# Side-chain changes in a nanobody modelled against a GDSL-like lipase

The target is a GDSL-like lipase/acylhydrolase from Lactobacillales: MKIDHTLEKPIHTSYTLHLIDETRRPFILICPGGGYTHLAYEKEGLAIQMWLNEAGYHTGILAYQVQHIHYKTFLSDIEKIMSELRTHPVLDQIFVLGFSAGAHVAGLIGSKISPRPDGLLLAYPVVSFVEPFSHRGSWQNLLGETASFELRSQFSLEKIVDTKTPPCFIWHTITDQAVPVENSLCLLTALKAKQVPVECHLFPEGRHGLGILPEVPHLLQWQGLAENWLKERQSQNERY

The starting binder is a nanobody: EVQLVESGGGLVQAGGSLRLSCVASGIDVELYDLAWYRQPPGNERDWVATIYSTIAEYADSVKGRFTVSRDNAKNTLYLQMNSLEPEDTATYYCWDFAHDIWGQGTLVTVSS

Computed backbone of the complex, before any changes:
Amino acid sequence: MKIDHTLEKPIHTSYTLHLIDETRRPFILICPGGGYTHLAYEKEGLAIQMWLNEAGYHTGILAYQVQHIHYKTFLSDIEKIMSELRTHPVLDQIFVLGFSAGAHVAGLIGSKISPRPDGLLLAYPVVSFVEPFSHRGSWQNLLGETASFELRSQFSLEKIVDTKTPPCFIWHTITDQAVPVENSLCLLTALKAKQVPVECHLFPEGRHGLGILPEVPHLLQWQGLAENWLKERQSQNERY
Amino acid sequence: EVQLVESGGGLVQAGGSLRLSCVASGIDVELYDLAWYRQPPGNERDWVATIYSTIAEYADSVKGRFTVSRDNAKNTLYLQMNSLEPEDTATYYCWDFAHDIWGQGTLVTVSS
Repeated sequence: MKIDHTLEKPIHTSYTLHLIDETRRPFILICPGGGYTHLAYEKEGLAIQMWLNEAGYHTGILAYQVQHIHYKTFLSDIEKIMSELRTHPVLDQIFVLGFSAGAHVAGLIGSKISPRPDGLLLAYPVVSFVEPFSHRGSWQNLLGETASFELRSQFSLEKIVDTKTPPCFIWHTITDQAVPVENSLCLLTALKAKQVPVECHLFPEGRHGLGILPEVPHLLQWQGLAENWLKERQSQNERY
Repeated sequence: EVQLVESGGGLVQAGGSLRLSCVASGIDVELYDLAWYRQPPGNERDWVATIYSTIAEYADSVKGRFTVSRDNAKNTLYLQMNSLEPEDTATYYCWDFAHDIWGQGTLVTVSS
């Protein structure tokens, strides 16, 4: 079942729900990438939704604002969406899975707004907006071309994760030239410092943004690793 | 140094077609996600299409009319634009996600 939700102008944040049935199930909100300039909706949205629905999860796809972003209303719109999801009668645990810039969105959901999800899955994440390995296009599109170091720091995941950030699953490739693996490494260090449970998988080769595309078959192992991680989080019976 | 150079713009009547080219240097187009954007007169840049690995994605306004492709041997990204309408009038830019590099743009004018 697909349900579209659009918030008020001038901000066009929406989401869709893809429920398997009317049974109470764990839920995954999918945040596609695209550098905050567009949404890679098919490869990092619909393809992922189909996989996870087949694996037994209710899913949703977040169509967050891109291009002409007003970051304060961007955050408040997503907070409203997360509140709506938390009250939905058939959504059990809520996980957020993000890709690239969408993983940055997932990290903001887990560390900067409320209510917090039960877990984060971050694929080749944009993390830092302040380090030399930051993706400049992403922070410029979210915050503006002249965003100060202070503002960029408030949106750098490695600087904002806290003790209430939910457990994380991260994967990345060593050879990613668009979003260097140092993004995941600095986040891993920050999560460890806050004693946030974290699992991280680093693969030797693969260009940025491969998701579940079959170009490098070795990378497709991340799907099984993620499914096992999700099952472990469910078996621990953690709820609000 | 990464450079992107667009060409192929011009004046065309509504219903017509154009093919834009973006020649890259300093990167291999096969290895990077490349995109087309357009800036209508007096407006901000809007995303048009992106080519990833083996698939492409399009803005709703151009689906079914525009096709993005690349020629790896020529290190060139293409945008085939069919069934052009006056609202397609814009300066078209190609963009490299990894390096955040824009081309200089090529102007497309679609007349009634």

The site consists mostly of target loops, around His38 to Lys43, His68, His135, Gln177 to Val179 and Arg207 to Leu213, together with the helical residues Arg136 and Gln140. Numbering is sequential along each chain and follows no antibody scheme. All structures here are computed, and every binding outcome is a prediction drawn from them, not a measurement. Each design is built on and compared with the incumbent, the best design so far.

## 1. Positions 32 and 53

The first design changes tyrosine 32 to phenylalanine in CDR1 and serine 53 to threonine in CDR2. Tyr32 rests against the target's Gln177, and Ser53 hydrogen-bonds to its Arg207 and Glu215.

The resulting complex is likely about as tight as the starting one, which remains the incumbent. Phe32 still meets Gln177, while Thr53 trades both hydrogen bonds for packing against Glu215, suggesting that those bonds contribute little.

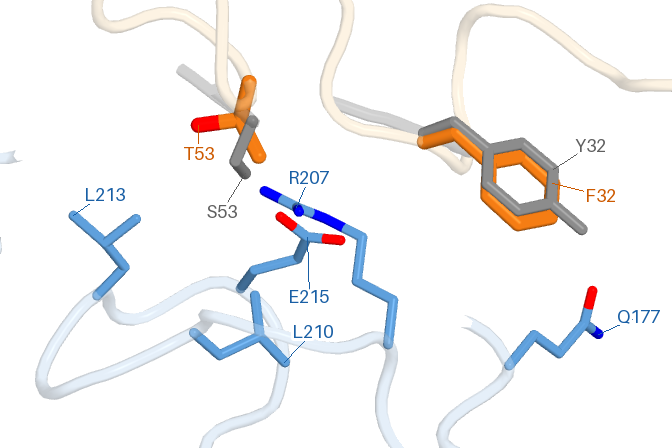
Tyrosine 32 to phenylalanine and serine 53 to threonine near the target's Gln177, Arg207 and Glu215, with old side chains gray, new ones orange and target residues blue. The close-ups each come from a single predicted structure, whose polar contacts are dashed; only those that persist from model to model count as bonds in the text.

## 2. Position 53

This design changes serine 53 to aspartate, replacing the hydroxyl that bonds to the target's Arg207 and Glu215.

Computationally, it binds less favorably than the incumbent and is set aside. The model finds no reliable pose. Repulsion between the new carboxylate and Glu215 may outweigh any attraction to Arg207.

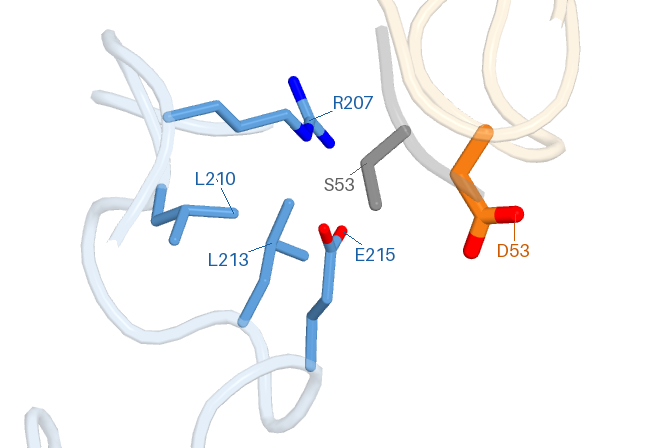
Serine 53 to aspartate, with the target's Arg207 and Glu215.

## 3. Positions 31 and 33

CDR1 receives two changes, leucine 31 to glutamine and aspartate 33 to glutamate. Leu31 only grazes the target's Arg207, and Asp33 its Lys43 and His208.

This variant wins on predicted affinity by a wide margin and becomes the incumbent. The Gln31 backbone bonds to Arg207, and the longer Glu33 reaches the target's His38. The binder's Asp46 and Trp47 gain hydrogen bonds to the target's His68 and Gln67, while its Tyr52 and Ser53 lose theirs to His38 and Glu215. The binder appears to settle differently, and neither change can be credited alone.

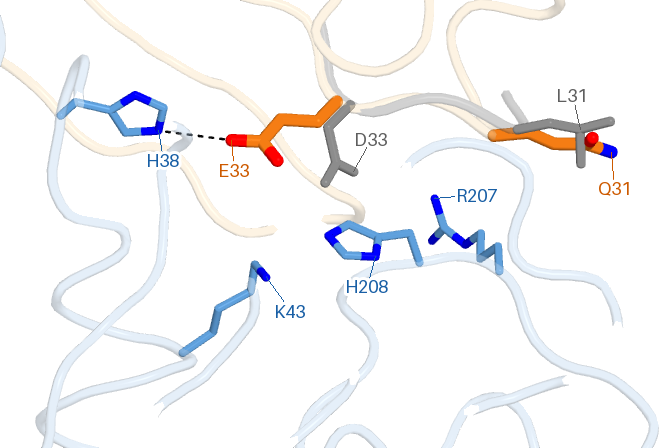
Leucine 31 to glutamine and aspartate 33 to glutamate, with the target's His38, Lys43, Arg207 and His208.

## 4. Positions 50 and 100

The changes are threonine 50 to valine in CDR2 and aspartate 100 to asparagine in CDR3. Thr50 packs against and hydrogen-bonds to the target's His38, and Asp100 forms a salt bridge with its Arg136.

Together they make predicted binding much weaker, so the incumbent stands. Val50 retains only the packing, and Asn100 turns to the target's Gly137 and Gln140. The binder's Glu30 and Tyr52 also lose contact with the target's Arg207. These combined losses may explain the decline without implicating either change individually.

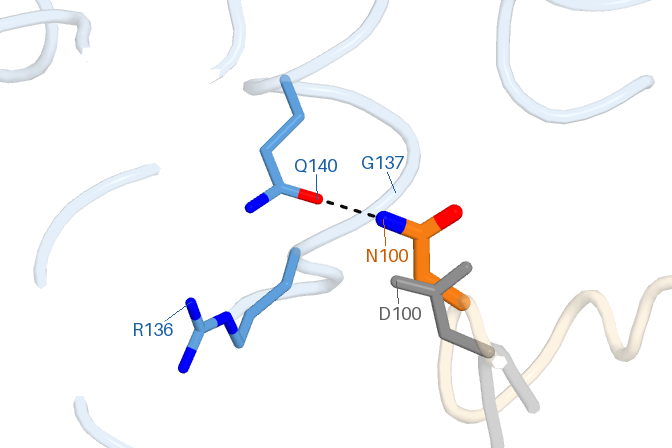
Aspartate 100 to asparagine, with the target's Arg136, Gly137 and Gln140.

## 5. Positions 50, 52 and 95

This design combines threonine 50 to valine, tyrosine 52 to phenylalanine and tryptophan 95 to serine. Thr50 bonds to the target's His38, and Trp95 brushes its Thr37. Tyr52 lies among the target's Lys43, Arg207 and Leu213, hydrogen-bonding to the backbone from His208 to Leu210.

The complex is likely tighter than with the incumbent, and all three changes are carried forward. Val50 stays against His38, while Ser95 makes no lasting contact. Phe52 gives up the backbone bonds but packs against Lys43, Arg207, Gly209, Leu210 and Leu213, whose nonpolar portions plausibly suit a bare ring. In CDR3, His99 gains contact with the target's Gln177. The individual contributions remain unresolved.

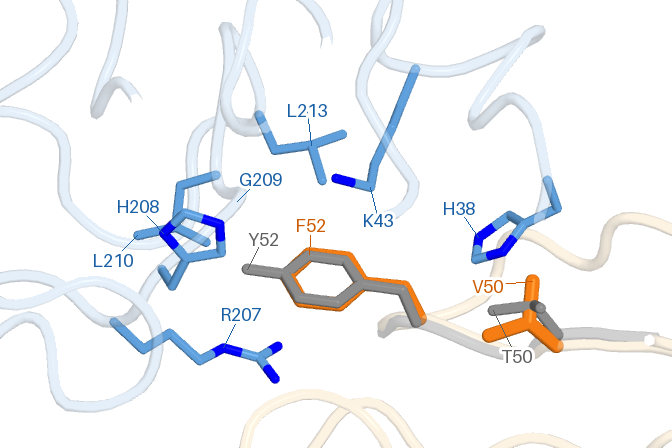
Threonine 50 to valine and tyrosine 52 to phenylalanine, with the target's His38, Lys43 and Arg207 to Leu210.

## 6. Positions 52 and 53

The changes are phenylalanine 52 to leucine and serine 53 to glutamine. Phe52 sits between the target's Lys43 and its Arg207 loop, and Ser53 now only skims Arg207 and Leu213.

In the computation, this binder compares very unfavorably with the incumbent and is dropped. Gln53 leans on Arg207, but Leu52 makes only glancing contacts. Leucine probably cannot fill the space of a flat ring, although Gln53 may share responsibility.

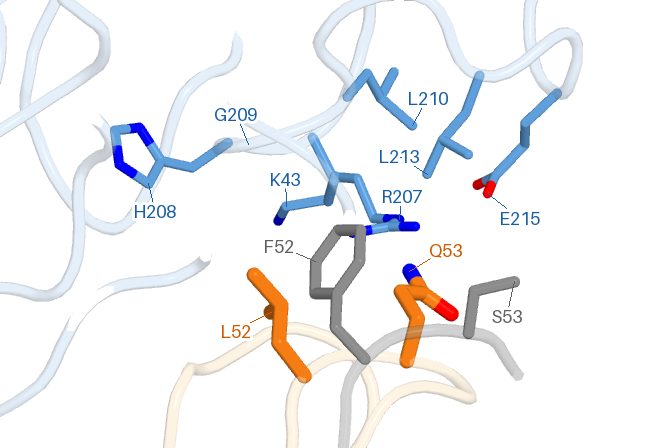
Phenylalanine 52 to leucine and serine 53 to glutamine, with the target's Lys43, Arg207, Leu210 and Leu213.

## 7. Positions 52 and 57

Here the changes are phenylalanine 52 to arginine and glutamate 57 to threonine. Phe52 packs between the target's Lys43 and Arg207. Glu57 lies along its Ala40 to Glu42, bonding to the backbone of Tyr41 and Glu42.

The variant loses heavily on predicted affinity, and the incumbent stays. No dependable pose emerges. Arginine would bring positive charge between two basic residues, and threonine may be too short to reach the backbone; either could account for the loss.

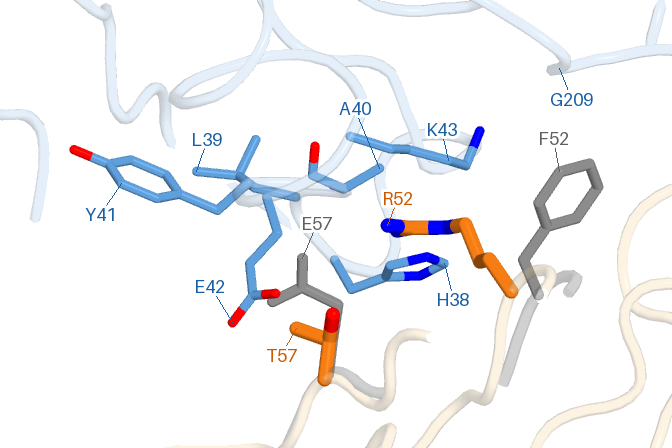
Phenylalanine 52 to arginine and glutamate 57 to threonine, laid onto the incumbent's pose, with the target's His38 to Lys43.

## 8. Position 99

The sole change is histidine 99 to phenylalanine in CDR3. His99 packs against the target's Gln177 and Ala178 and bonds to the Gln177 backbone.

The change makes predicted binding stronger, giving a new incumbent. Phe99 itself hardly reaches Gln177, but the binder's Phe97 regains a backbone hydrogen bond to the target's His135 and packing against Ala178 and His208. The benefit therefore seems indirect, arising from better seating of CDR3.

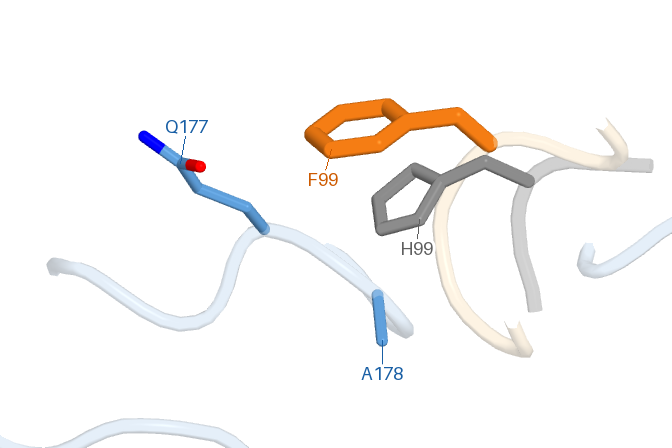
Histidine 99 to phenylalanine, with the target's Gln177 and Ala178.

## 9. Position 55

This design changes isoleucine 55 to glycine, removing a CDR2 side chain that rests on the target's Glu42.

The complex is likely much looser than with the incumbent, which is retained. The model cannot place this binder with confidence. Glycine offers no side chain for packing and adds backbone flexibility, which may unsettle the loop carrying the binder's Phe52 and Glu57.

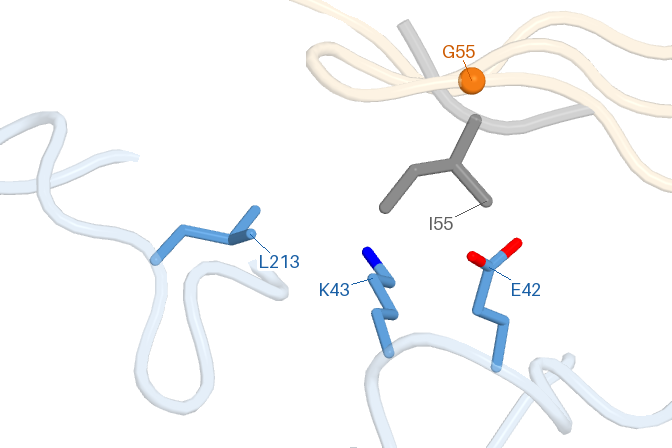
Isoleucine 55 to glycine, with the target's Glu42, Lys43 and Leu213.

## 10. Positions 31, 54 and 97

The changes are glutamine 31 to phenylalanine, threonine 54 to aspartate and phenylalanine 97 to glutamate. Gln31 bonds through its backbone to the target's Arg207, and Thr54 has no persistent contact. Phe97 nestles among the target's Gly35, His135, Ala178, Val179 and His208.

Computationally, this design binds less favorably than the incumbent and is not kept. Phe31 preserves the backbone bond and Asp54 remains clear of the target, but Glu97 only brushes its Thr37, His38 and His135. Replacing a well-packed ring with a carboxylate is the likeliest cause, though it is not tested alone.

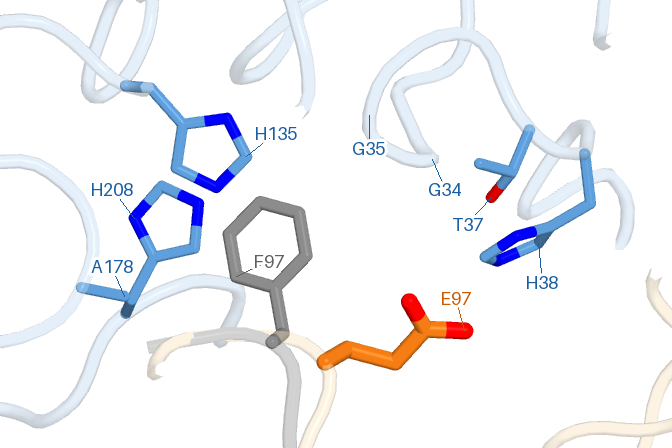
Phenylalanine 97 to glutamate, with the target's Gly35, His135, Ala178 and His208.

## 11. Positions 32 and 99

This design pairs tyrosine 32 to phenylalanine with phenylalanine 99 to leucine. Tyr32 now hydrogen-bonds to the target's Gln177, which Phe99 touches lightly.

The variant loses to the incumbent on predicted affinity and is discarded. Phe32 makes only faint contact, and Leu99 has no steady partner. Phe32 was tolerated in design 1, when Tyr32 merely packed, so the hydroxyl may matter only once it bonds. Losing the ring at 99 could also contribute.

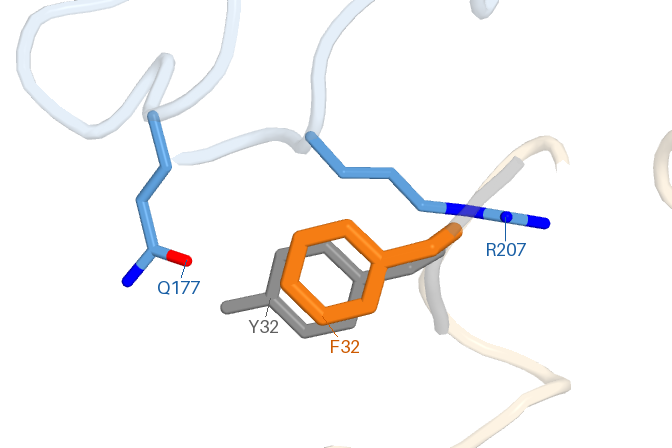
Tyrosine 32 to phenylalanine, with the target's Gln177 and Arg207.

## 12. Positions 30 and 100

The changes are glutamate 30 to aspartate and aspartate 100 to asparagine. The Glu30 backbone bonds to the target's Arg207, while Asp100 by now only grazes its Arg136.

The pair makes predicted binding stronger, and this design becomes the incumbent. Asp30 keeps the backbone bond, and Asn100 hydrogen-bonds to the target's Gln140. Unlike in design 4, the amide has no salt bridge to sacrifice, which may explain the different outcome, although the accompanying changes also differ.

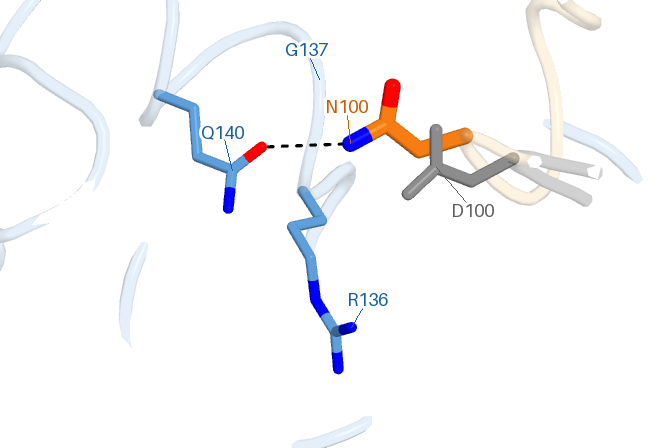
Aspartate 100 to asparagine, with the target's Arg136, Gly137 and Gln140.

## 13. Position 100

This design changes asparagine 100 to lysine, replacing the amide that bonds to the target's Gln140.

The complex is likely far looser, leaving the incumbent in place. Lys100 reaches the target's Gly137 and Asn141, while the binder's Phe97 loses its packing against the target's Gly35 and His135. A long, positive side chain near Arg136 may push CDR3 out of position.

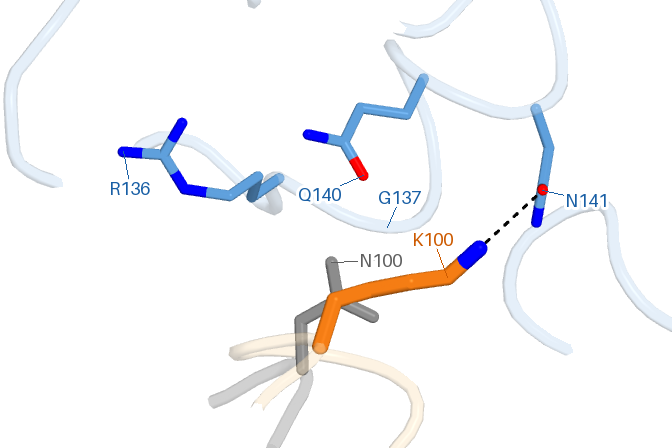
Asparagine 100 to lysine, with the target's Arg136, Gly137, Gln140 and Asn141.

## 14. Positions 30 and 100

The changes are aspartate 30 to threonine and asparagine 100 to aspartate. Asp30 bonds through its backbone to the target's Arg207, and Asn100 through its side chain to Gln140.

In the computation, this binder compares unfavorably with the incumbent and is set aside. Thr30 keeps the backbone bond, and Asp100 restores the salt bridge to the target's Arg136. The contacts do not clearly explain the decline; that bridge may be worth less than the Gln140 bond, or position 30 may benefit from negative charge.

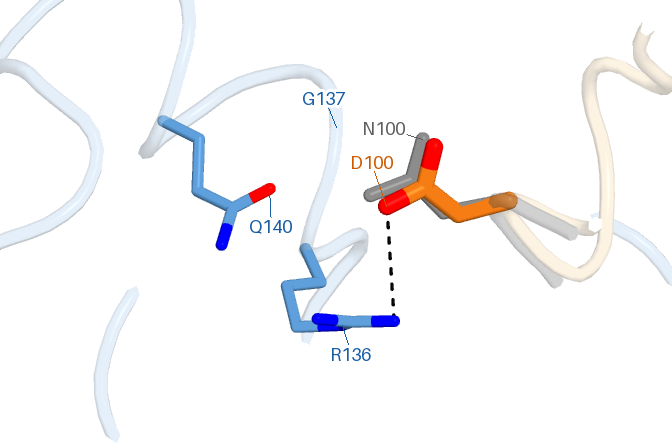
Asparagine 100 to aspartate, with the target's Arg136 and Gln140.

## 15. Position 100

The change is asparagine 100 to histidine, again replacing the partner of the target's Gln140.

This variant roughly ties on predicted affinity, so the incumbent is kept. His100 preserves the Gln140 hydrogen bond and adds packing against the target's Gly137. A largely neutral side chain able to make that bond appears sufficient.

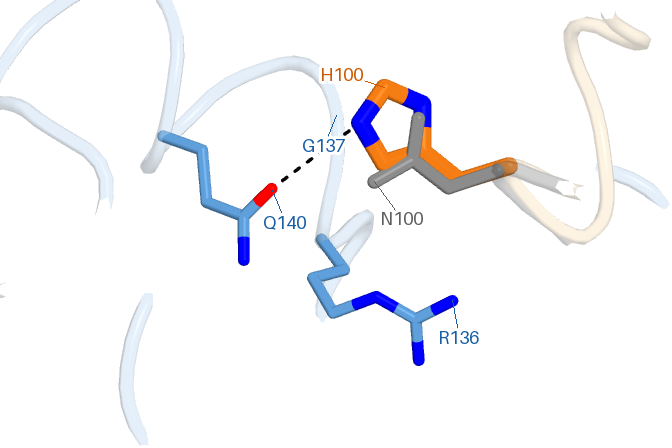
Asparagine 100 to histidine, with the target's Gly137 and Gln140.

## What the predictions favor

Design 12 is the best overall, with a confidently modelled interface and far stronger predicted binding than the start. It carries Asp30, Gln31, Glu33, Val50, Phe52, Ser95, Phe99 and Asn100.

Its sequence is: EVQLVESGGGLVQAGGSLRLSCVASGIDVDQYELAWYRQPPGNERDWVAVIFSTIAEYADSVKGRFTVSRDNAKNTLYLQMNSLEPEDTATYYCSDFAFNIWGQGTLVTVSS

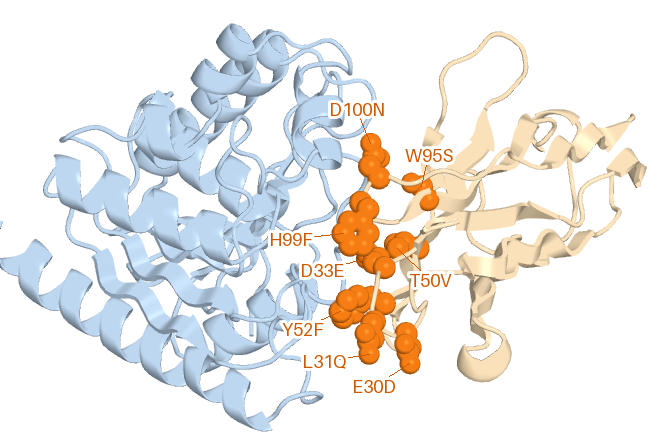
The final complex, with the target pale blue, the binder pale orange and side chains that differ from the start as orange spheres.

The predictions favor two aromatic anchors on the binder: Phe52 between the target's Lys43 and Arg207 loop, and Phe97 among its His135, Ala178, Val179 and His208. Designs with leucine or arginine at 52, or glutamate at 97, fare worse, though each also carries other changes. Phenylalanine at 99 seems to support the second anchor.

Around these anchors, the models favor a substantial side chain such as isoleucine at 55, tyrosine at 32 to bond with the target's Gln177, and asparagine or histidine at 100 to bond with its Gln140. The binder's Glu57 holds the target's Tyr41 and Glu42 backbone, and its framework residues Glu44, Asp46 and Trp47 engage Gln67 and His68. The clearest changes to avoid, each predicted to weaken binding on its own, are aspartate at 53, glycine at 55 and lysine at 100.